Point mutations in an antibody Fv modelled against a GYD domain-containing protein

The Fv covered a largely helical surface of its target, a GYD domain-containing protein from a Patescibacteria bacterium. Two helical stretches and an adjoining loop presented alanine, valine and glycine residues, together with a histidine and positively charged lysine and arginine side chains. All structures and binding effects described here were model predictions, and experiments might show otherwise.

Target sequence: MKGIKDAPAHVEESKKAFAAVGCKMVAHYFVMGEYDAVAIVEAPSDEVLMTHMAGVGARGEIRTTTLRAFPTEEFAEMVKKLP

Starting Fv: VH: QVQLVQSGAEVKKPGSSVKVSCKASGGSISGDRISWVRQAPGQGLEWMGWIVPIYGTTNYAQKFQGRVIITADESSNTAYMELNSLKSEDTAVYYCAKGDDDDDDDDDYDRYYAFDIWGQGTMVTVSS VL: DIVLTQTPLSLPVSLGDQASISCRSSQSLLDSDGNTYLHWYLQKPGQSPKLLIYKVSNRHSGVPDRFSGSGSGTDFTLKISRVEAEDLGVYFCSQVKRAFTYTFGAGTKLELK

Here is the predicted structure of the unmutated complex.
């Protein structure tokens, strides 16, 4: 049931599952290269997100690599604190 | 269109446990969030906890932490609520409930965090 | 826990009256996504609760336009412009911060004088 033709439907299921735990998938792209897809997710906390991602990984259906992202505005504030 | 059907009424003695089932039809609950809400006779609604069945993620009201166990079985499309160490104060109607998916082109899931779909309720009576 | 206080607890009316029910929270209900997940339910005797209003002011499908919700922050109101017999029952407000726990108000019984 996990063929490439089913991939768009799985995105909608994934959006729903993120919403179920209080997260929001802001963007999703199918990509070419080392990875098959990239998603941008907003979460109320790192703990909420990582609990969800642990559950996703435990099913063994997809592999994920998670990166902590900072919007440009936040990063700009961080660098103002440099000496 | 999902419907939730609960197991039948139960009479229990103090100190025992009860496990109420909530079987869904008309759609999978796997990626949903299923809540349990109870109502003592003549009283208001009291939220007990939720589960997201696909990952088994749960969250419990502080009052029930340590006494309630919410589980789900994806293969039978059924959620369960087990309440342990029953007291007479646990006499209530127990509901399962969920929000419906918003399937228009809006990604907000506006009703997802409300309880749009309710089971019929299960009366649990705790008496000696 | 976020406490929701409903007033009044009992609201006697005549059919055709305007009715107003208040729900006040112990802290702001603004979620981190900018939404407020404050909902209203009606429960008639012997029935499961029924969703009326979600996210403060949005009427659920099939809910008559005589029902309206309003408010922000900590203070919320449900109004019924002209009470009909089918509107009698107990009204509950509820809240959730998406990833966290739900709470309910104690309920307001709308009943005939």
């Amino acid at each position: 049931m996990k063929g490439i033709k089913d991939a768009p439907a799985h995105v909608e299921e994934s959006k729903k599952a993120f919403a179920a735990v209080g997260c929001k998938m802001v963007a999703h792209y199918f990509v070419m290269g080392e990875y098959d897809a990239v998603a941008i997710v907003e979460a109320p906390s790192d703990e909420v997100l990582m609990t969800h991602m642990a559950g996703v990984g435990a099913r063994g259906e997809i592999r994920t690599t998670t990166l902590r992202a900072f919007p440009t505005e936040e990063f700009a504030e961080m660098v103002k604190k440099l000496p | 269109q999902v419907q939730l059907v609960q197991s039948g009424a139960e009479v229990k003695k103090p100190g025992s446990s009860v496990k109420v089932s909530c079987k869904a039809s008309g759609g999978s609950i796997s990626g949903d969030r299923i809540s349990w809400v109870r109502q003592a006779p003549g009283q208001g609604l009291e939220w007990m906890g939720w589960i997201v069945p696909i990952y088994g993620t749960t969250n419990y009201a502080q009052k029930f932490q340590g006494r309630v166990i919410i589980t789900a079985d994806e293969s039978s499309n059924t959620a369960y609520m087990e309440l342990n160490s029953l007291k007479s104060e646990d006499t209530a109607v127990y509901y399962c409930a969920k929000g419906d998916d918003d399937d228009d082109d809006d990604d907000d899931y506006d009703r997802y965090y409300a309880f749009d779909i309710w089971g019929q309720g299960t009366m649990v009576t705790v008496s000696s | 826990d976020i406490v929701l206080t409903q007033t009044p607890l009992s609201l006697p009316v005549s059919l055709g009256d305007q009715a107003s029910i208040s729900c006040r929270s112990s802290q702001s209900l603004l979620d981190s996504d900018g939404n407020t997940y404050l909902h209203w339910y009606l429960q008639k005797p012997g029935q499961s609760p029924k969703l009326l209003i979600y996210k403060v002011s949005n009427r659920h499908s099939g809910v008559p336009d005589r029902f309206s919700g309003s408010g922000s922050g900590t203070d919320f109101t449900l109004k019924i412009s002209r009470v009909e017999a089918e509107d009698l029952g107990v009204y509950f407000c509820s809240q959730v911060k998406r990833a966290f726990t739900y709470t309910f108000g104690a309920g307001t019984k709308l009943e005939l004088k």

Binder residues are marked HC (heavy chain) or LC (light chain) and numbered sequentially along each chain. Each variant was compared with the reference, meaning the best design up to that point.

1. HC R33F, in CDR-H1, was predicted to bind far more weakly than the starting design. HC Arg33 had rested against target Ala20 and hydrogen-bonded to its backbone. The variant could not be placed reliably on the target, so its contacts were unknown, but the inability of a phenyl ring to make that hydrogen bond was a plausible cause.

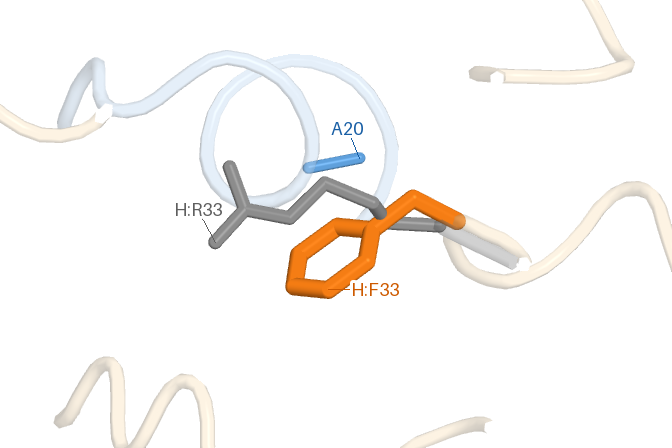
HC R33F near target Ala20, with the variant laid onto the earlier pose, the old side chain in gray, the new one in orange and the target in blue. Dashes in these pictures mark polar contacts in a single prediction; only those that persist from model to model count as bonds in the text.

2. HC Y55R, in CDR-H2, had a strongly negative predicted effect. HC Tyr55 had lain across target His52, Gly55, Val56 and Arg59, whereas the variant's binding geometry was uncertain. Trading the ring for a long, positively charged side chain may have cost packing and introduced repulsion from target Arg59.

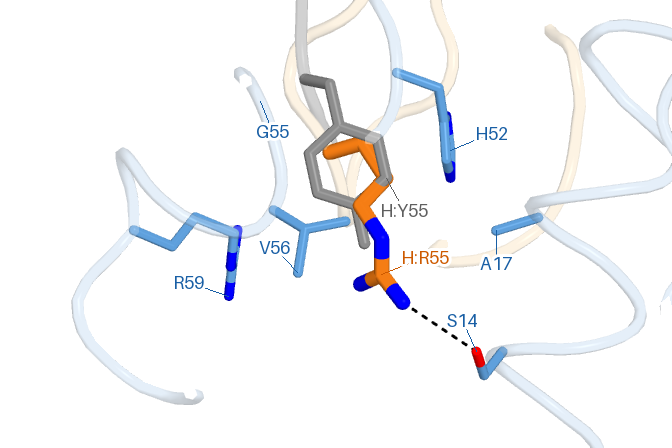
HC Y55R with target residues including His52, Gly55, Val56 and Arg59.

3. HC G31K, in CDR-H1, was predicted to destabilize the complex. HC Gly31 had only grazed target Lys16, Ala17 and Ala20. No dependable pose emerged for the variant, so an unfavorable approach between the new lysine and target Lys16 remained a conjecture.

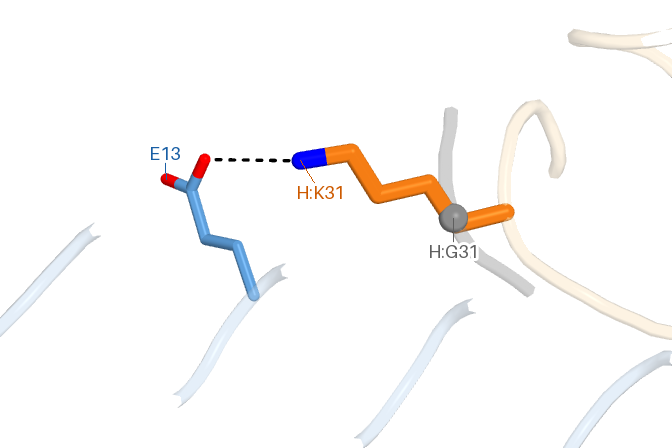
HC G31K beside target Glu13.

4. HC Y55Q was inferior by the score. Glutamine removed the aromatic surface that had covered the target helix between His52 and Arg59, and its own contacts could not be assigned with confidence. Because glutamine is neutral, charge alone seemed unlikely to explain both results at this position; a long, flexible polar side chain may itself have fitted poorly.

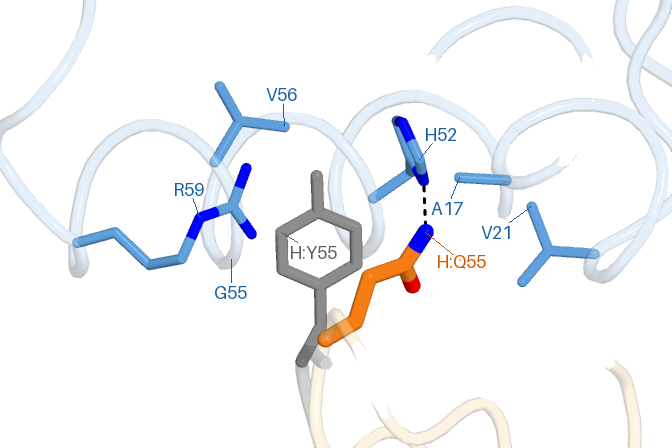
HC Y55Q with target Ala17, Val21, His52, Gly55, Val56 and Arg59.

5. HC G31F was predicted to bind more tightly and became the reference. Where glycine had made only glancing contact, HC Phe31 packed against target Glu13 and Lys16. The ring probably buried the nonpolar stems of these charged side chains. Given the earlier lysine result, the gain appeared to depend on the kind of side chain as well as on added size.

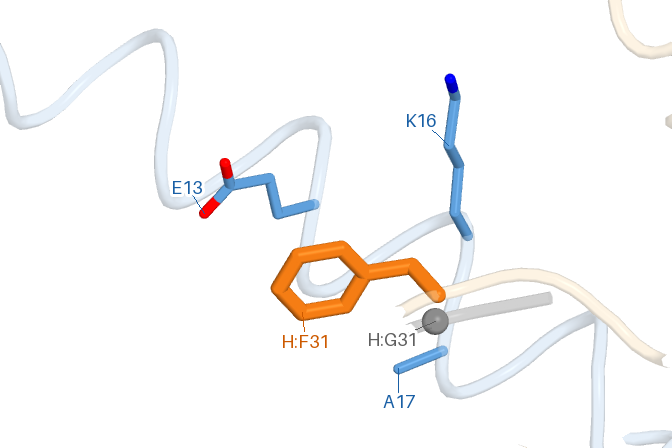
HC G31F with target Glu13, Lys16 and Ala17.

6. HC Y113G, in CDR-H3, was predicted to destabilize the complex severely. HC Tyr113 had both packed against target Ala19 and hydrogen-bonded to its backbone. The variant's placement was unreliable, but glycine has no side chain to fill either role and may also have loosened the loop.

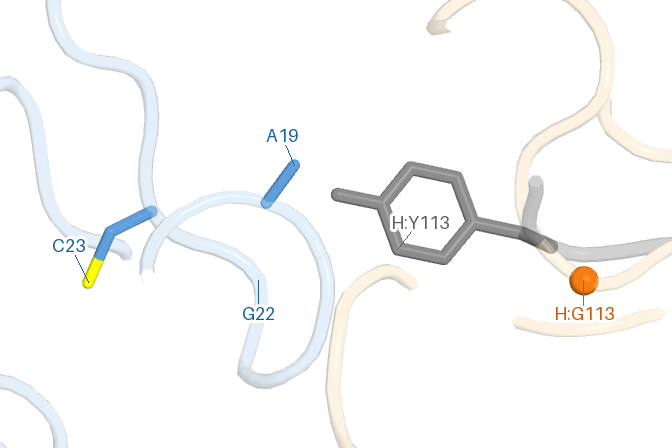
HC Y113G near target Ala19, Gly22 and Cys23.

7. For HC Y113A, the predicted effect was negative. Unlike the tyrosine, HC Ala113 kept no consistent contact with the target. HC Tyr109 exchanged its packing against target Ala19 for Gly22, and HC Trp50 came against target Val21. These adjustments apparently did not make up for the missing ring and hydrogen bond.

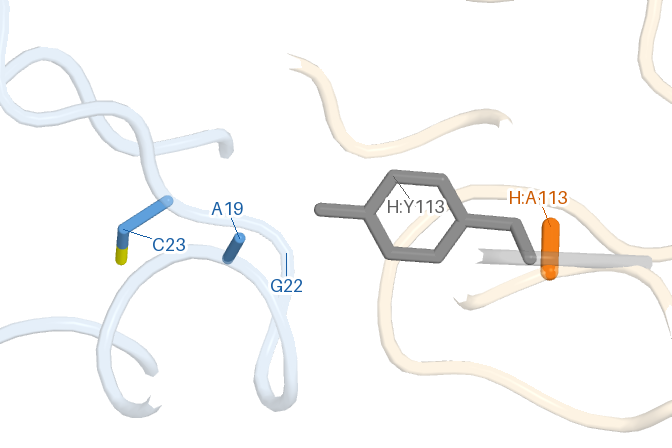
HC Y113A near target Ala19, Gly22 and Cys23.

8. The HC Y113M variant was predicted to bind more weakly. Despite its bulk, methionine also made no lasting contact in place of those between tyrosine and target Ala19. Together, the replacements suggested that this position relied on the reach of a rigid ring tipped with a hydroxyl group, although they did not separate the contributions of ring and hydroxyl.

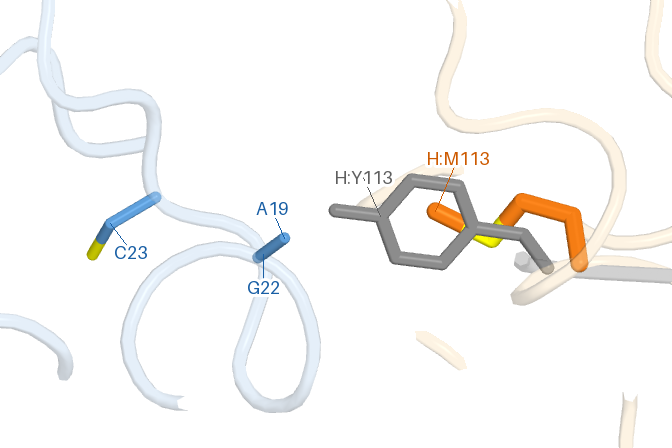
HC Y113M near target Ala19, Gly22 and Cys23.

9. LC R98P, in CDR-L3, was inferior to the reference by the score. LC Arg98 had lain against target Gly22 and hydrogen-bonded to its backbone; proline merely brushed target Ala20, Val21 and Gly22. LC Ala99 shifted from target Val48 to Pro44, and HC Trp50 gained contact with target Val21. Proline cannot donate a hydrogen bond, and its constrained backbone may also have reshaped the loop.

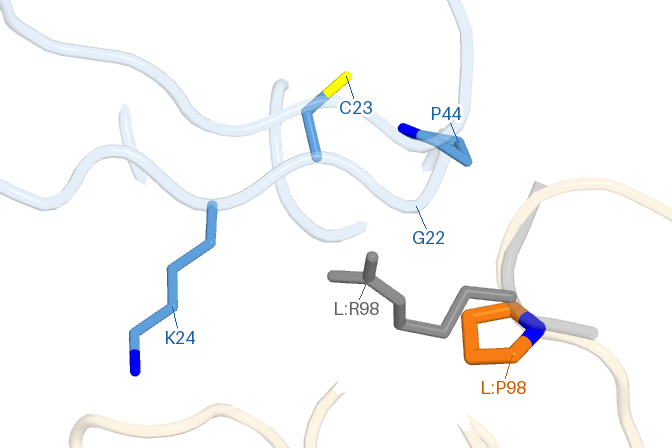
LC R98P with target Gly22, Cys23, Lys24 and Pro44.

10. HC T57Y, in CDR-H2, left predicted binding essentially unchanged and was not retained. Tyrosine preserved the threonine's contact with target Val21 and added packing and a backbone hydrogen bond at target His52. Elsewhere, HC Phe31 gained contact with target Ala17, while LC Phe100 lost contact with target Val48. The gains and the loss may have offset each other.

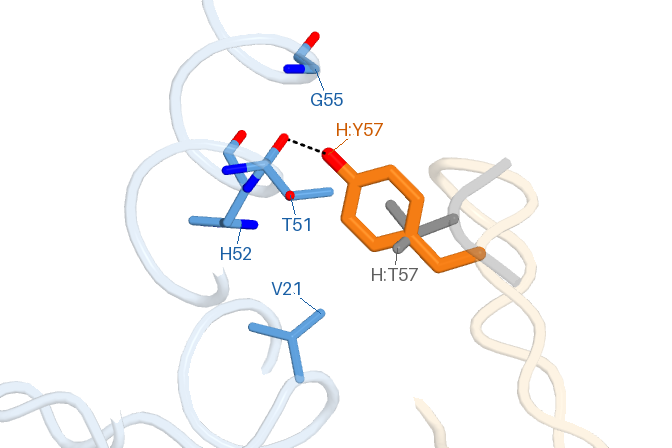
HC T57Y with target Val21, Thr51, His52 and Gly55.

11. HC R111Y, in CDR-H3, was predicted to stabilize the complex and was carried forward with HC G31F. The arginine had no persistent partner on the target, whereas HC Tyr111 packed against target Ala19. HC Tyr113 also reached target Gly22, although HC Tyr112 lost its packing against target Ala19 and Ala20. A flat ring probably suited this alanine patch better than a mobile, charged side chain.

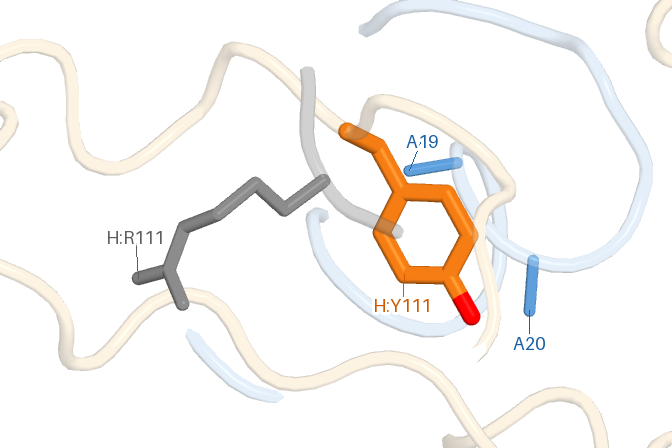
HC R111Y with target Ala19 and Ala20, the old binder laid onto the new pose.

12. HC Y55S was superior by the score and was added to the reference. Serine gave up the tyrosine's contacts with target Val56 and Arg59, kept those with His52 and Gly55, and formed a hydrogen bond to target His52. Packing of HC Phe31 against target Lys16, which varied between models, was also regained. A short side chain may have positioned its polar group more easily than arginine or glutamine could, though those were tested in an earlier reference.

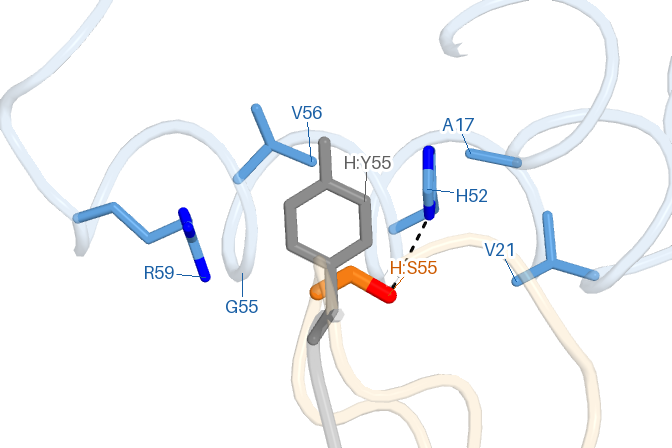
HC Y55S with target Ala17, Val21, His52, Gly55, Val56 and Arg59.

13. The predicted effect of HC I54V, in CDR-H2, was neutral, and isoleucine stayed. Both residues packed against target Arg59 and hydrogen-bonded to it through their own backbone. That bond did not involve the binder's side chain, which probably helped the position tolerate the loss of one carbon.

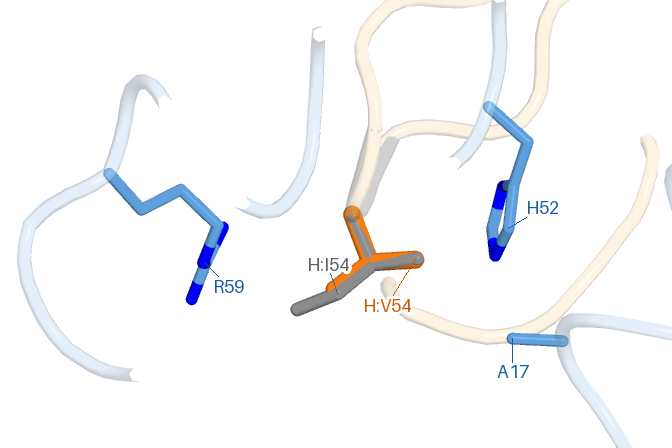
HC I54V with target Ala17, His52 and Arg59.

14. HC F31Y was predicted to bind about as tightly as the reference and was not adopted. Tyrosine kept the packing that phenylalanine now made against target Glu13, Lys16 and Ala17, and added a hydrogen bond to Glu13. That bond may have done little more than replace interactions with water.

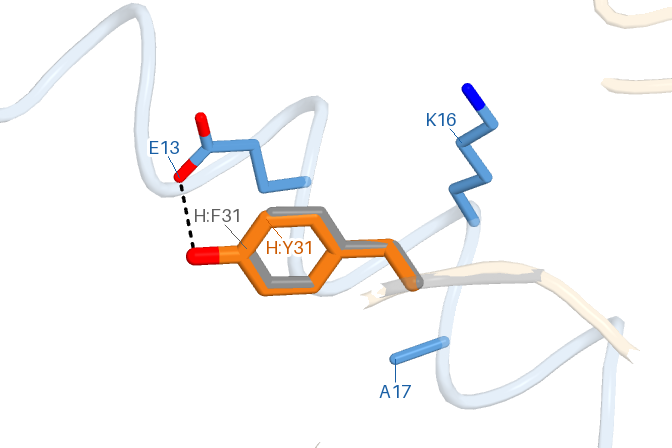
HC F31Y with target Glu13, Lys16 and Ala17.

15. HC F31H was comparable to the reference by the score, so phenylalanine remained. Histidine covered the same target residues, Glu13, Lys16 and Ala17. The similar results for phenylalanine, tyrosine and histidine pointed to a flat ring as the useful feature, with its polarity mattering little.

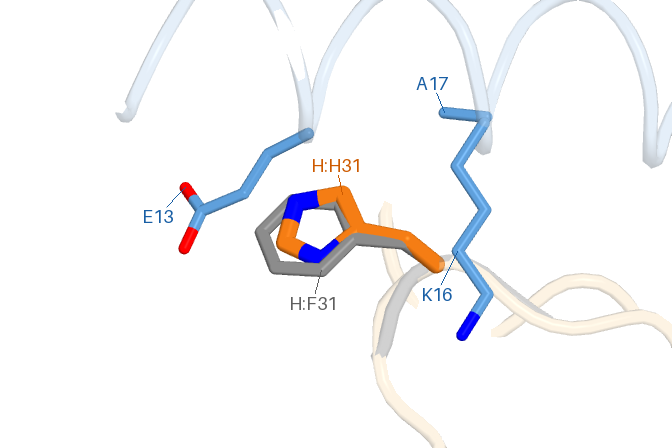
HC F31H with target Glu13, Lys16 and Ala17.

16. HC S55D was predicted to bind more weakly. Aspartate preserved the serine's hydrogen bond to target His52 and its packing against His52 and Gly55, so the local contacts did not explain the result. Elsewhere, HC Thr57 lost contact with target Val21 and HC Asp101 lost its salt bridge to target Lys16, while LC Arg98 gained one to target Glu42. These shifts, or the cost of partly burying a charge, may have been responsible.

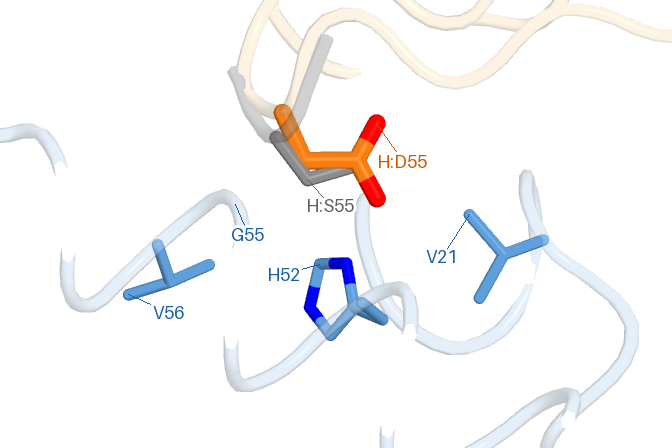
HC S55D with target Val21, His52, Gly55 and Val56.

The best design overall was variant 12, which combined HC G31F, R111Y and Y55S. It was far superior to the starting Fv by the score, and its interface was modelled with confidence.

Final Fv: VH: QVQLVQSGAEVKKPGSSVKVSCKASGGSISFDRISWVRQAPGQGLEWMGWIVPISGTTNYAQKFQGRVIITADESSNTAYMELNSLKSEDTAVYYCAKGDDDDDDDDDYDYYYAFDIWGQGTMVTVSS VL: DIVLTQTPLSLPVSLGDQASISCRSSQSLLDSDGNTYLHWYLQKPGQSPKLLIYKVSNRHSGVPDRFSGSGSGTDFTLKISRVEAEDLGVYFCSQVKRAFTYTFGAGTKLELK

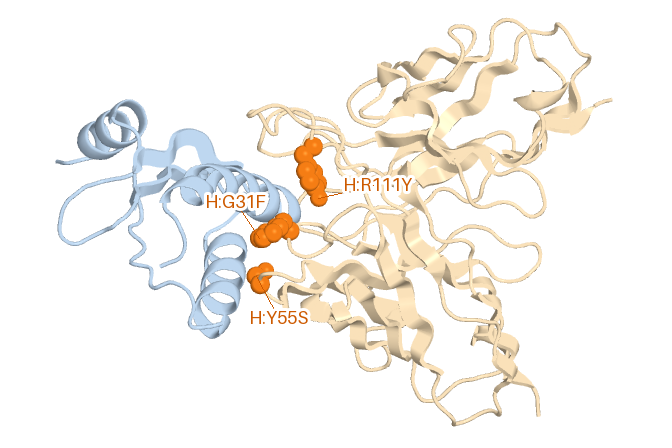
The whole final complex, with the target in pale blue, the binder in pale orange and the side chains changed from the start as orange spheres.

Overall, the predictions favored aromatic rings along the target helix running from Glu13 to Ala20. Phenylalanine, tyrosine or histidine served at HC position 31, and tyrosine at HC positions 111 and 113. They also favored keeping the side chains that hydrogen-bonded to the target backbone: HC Tyr113 at target Ala19, HC Arg33 at target Ala20 and LC Arg98 at target Gly22. Every tested replacement of these residues weakened predicted binding.

Beside target His52 and Gly55, a small, neutral serine was preferred at HC position 55, while HC position 54 accepted isoleucine or valine and HC position 57 threonine or tyrosine. The final model also contained salt bridges from HC Asp32 and Asp101 to target Lys16 and from HC Glu74 to target Arg59, along with nonpolar contacts from HC Val52 and LC Ala99, none of which was tested by mutation. The predictions disfavored lysine at HC position 31 and arginine, glutamine or aspartate at HC position 55, and they did not consistently reward an added hydrogen bond.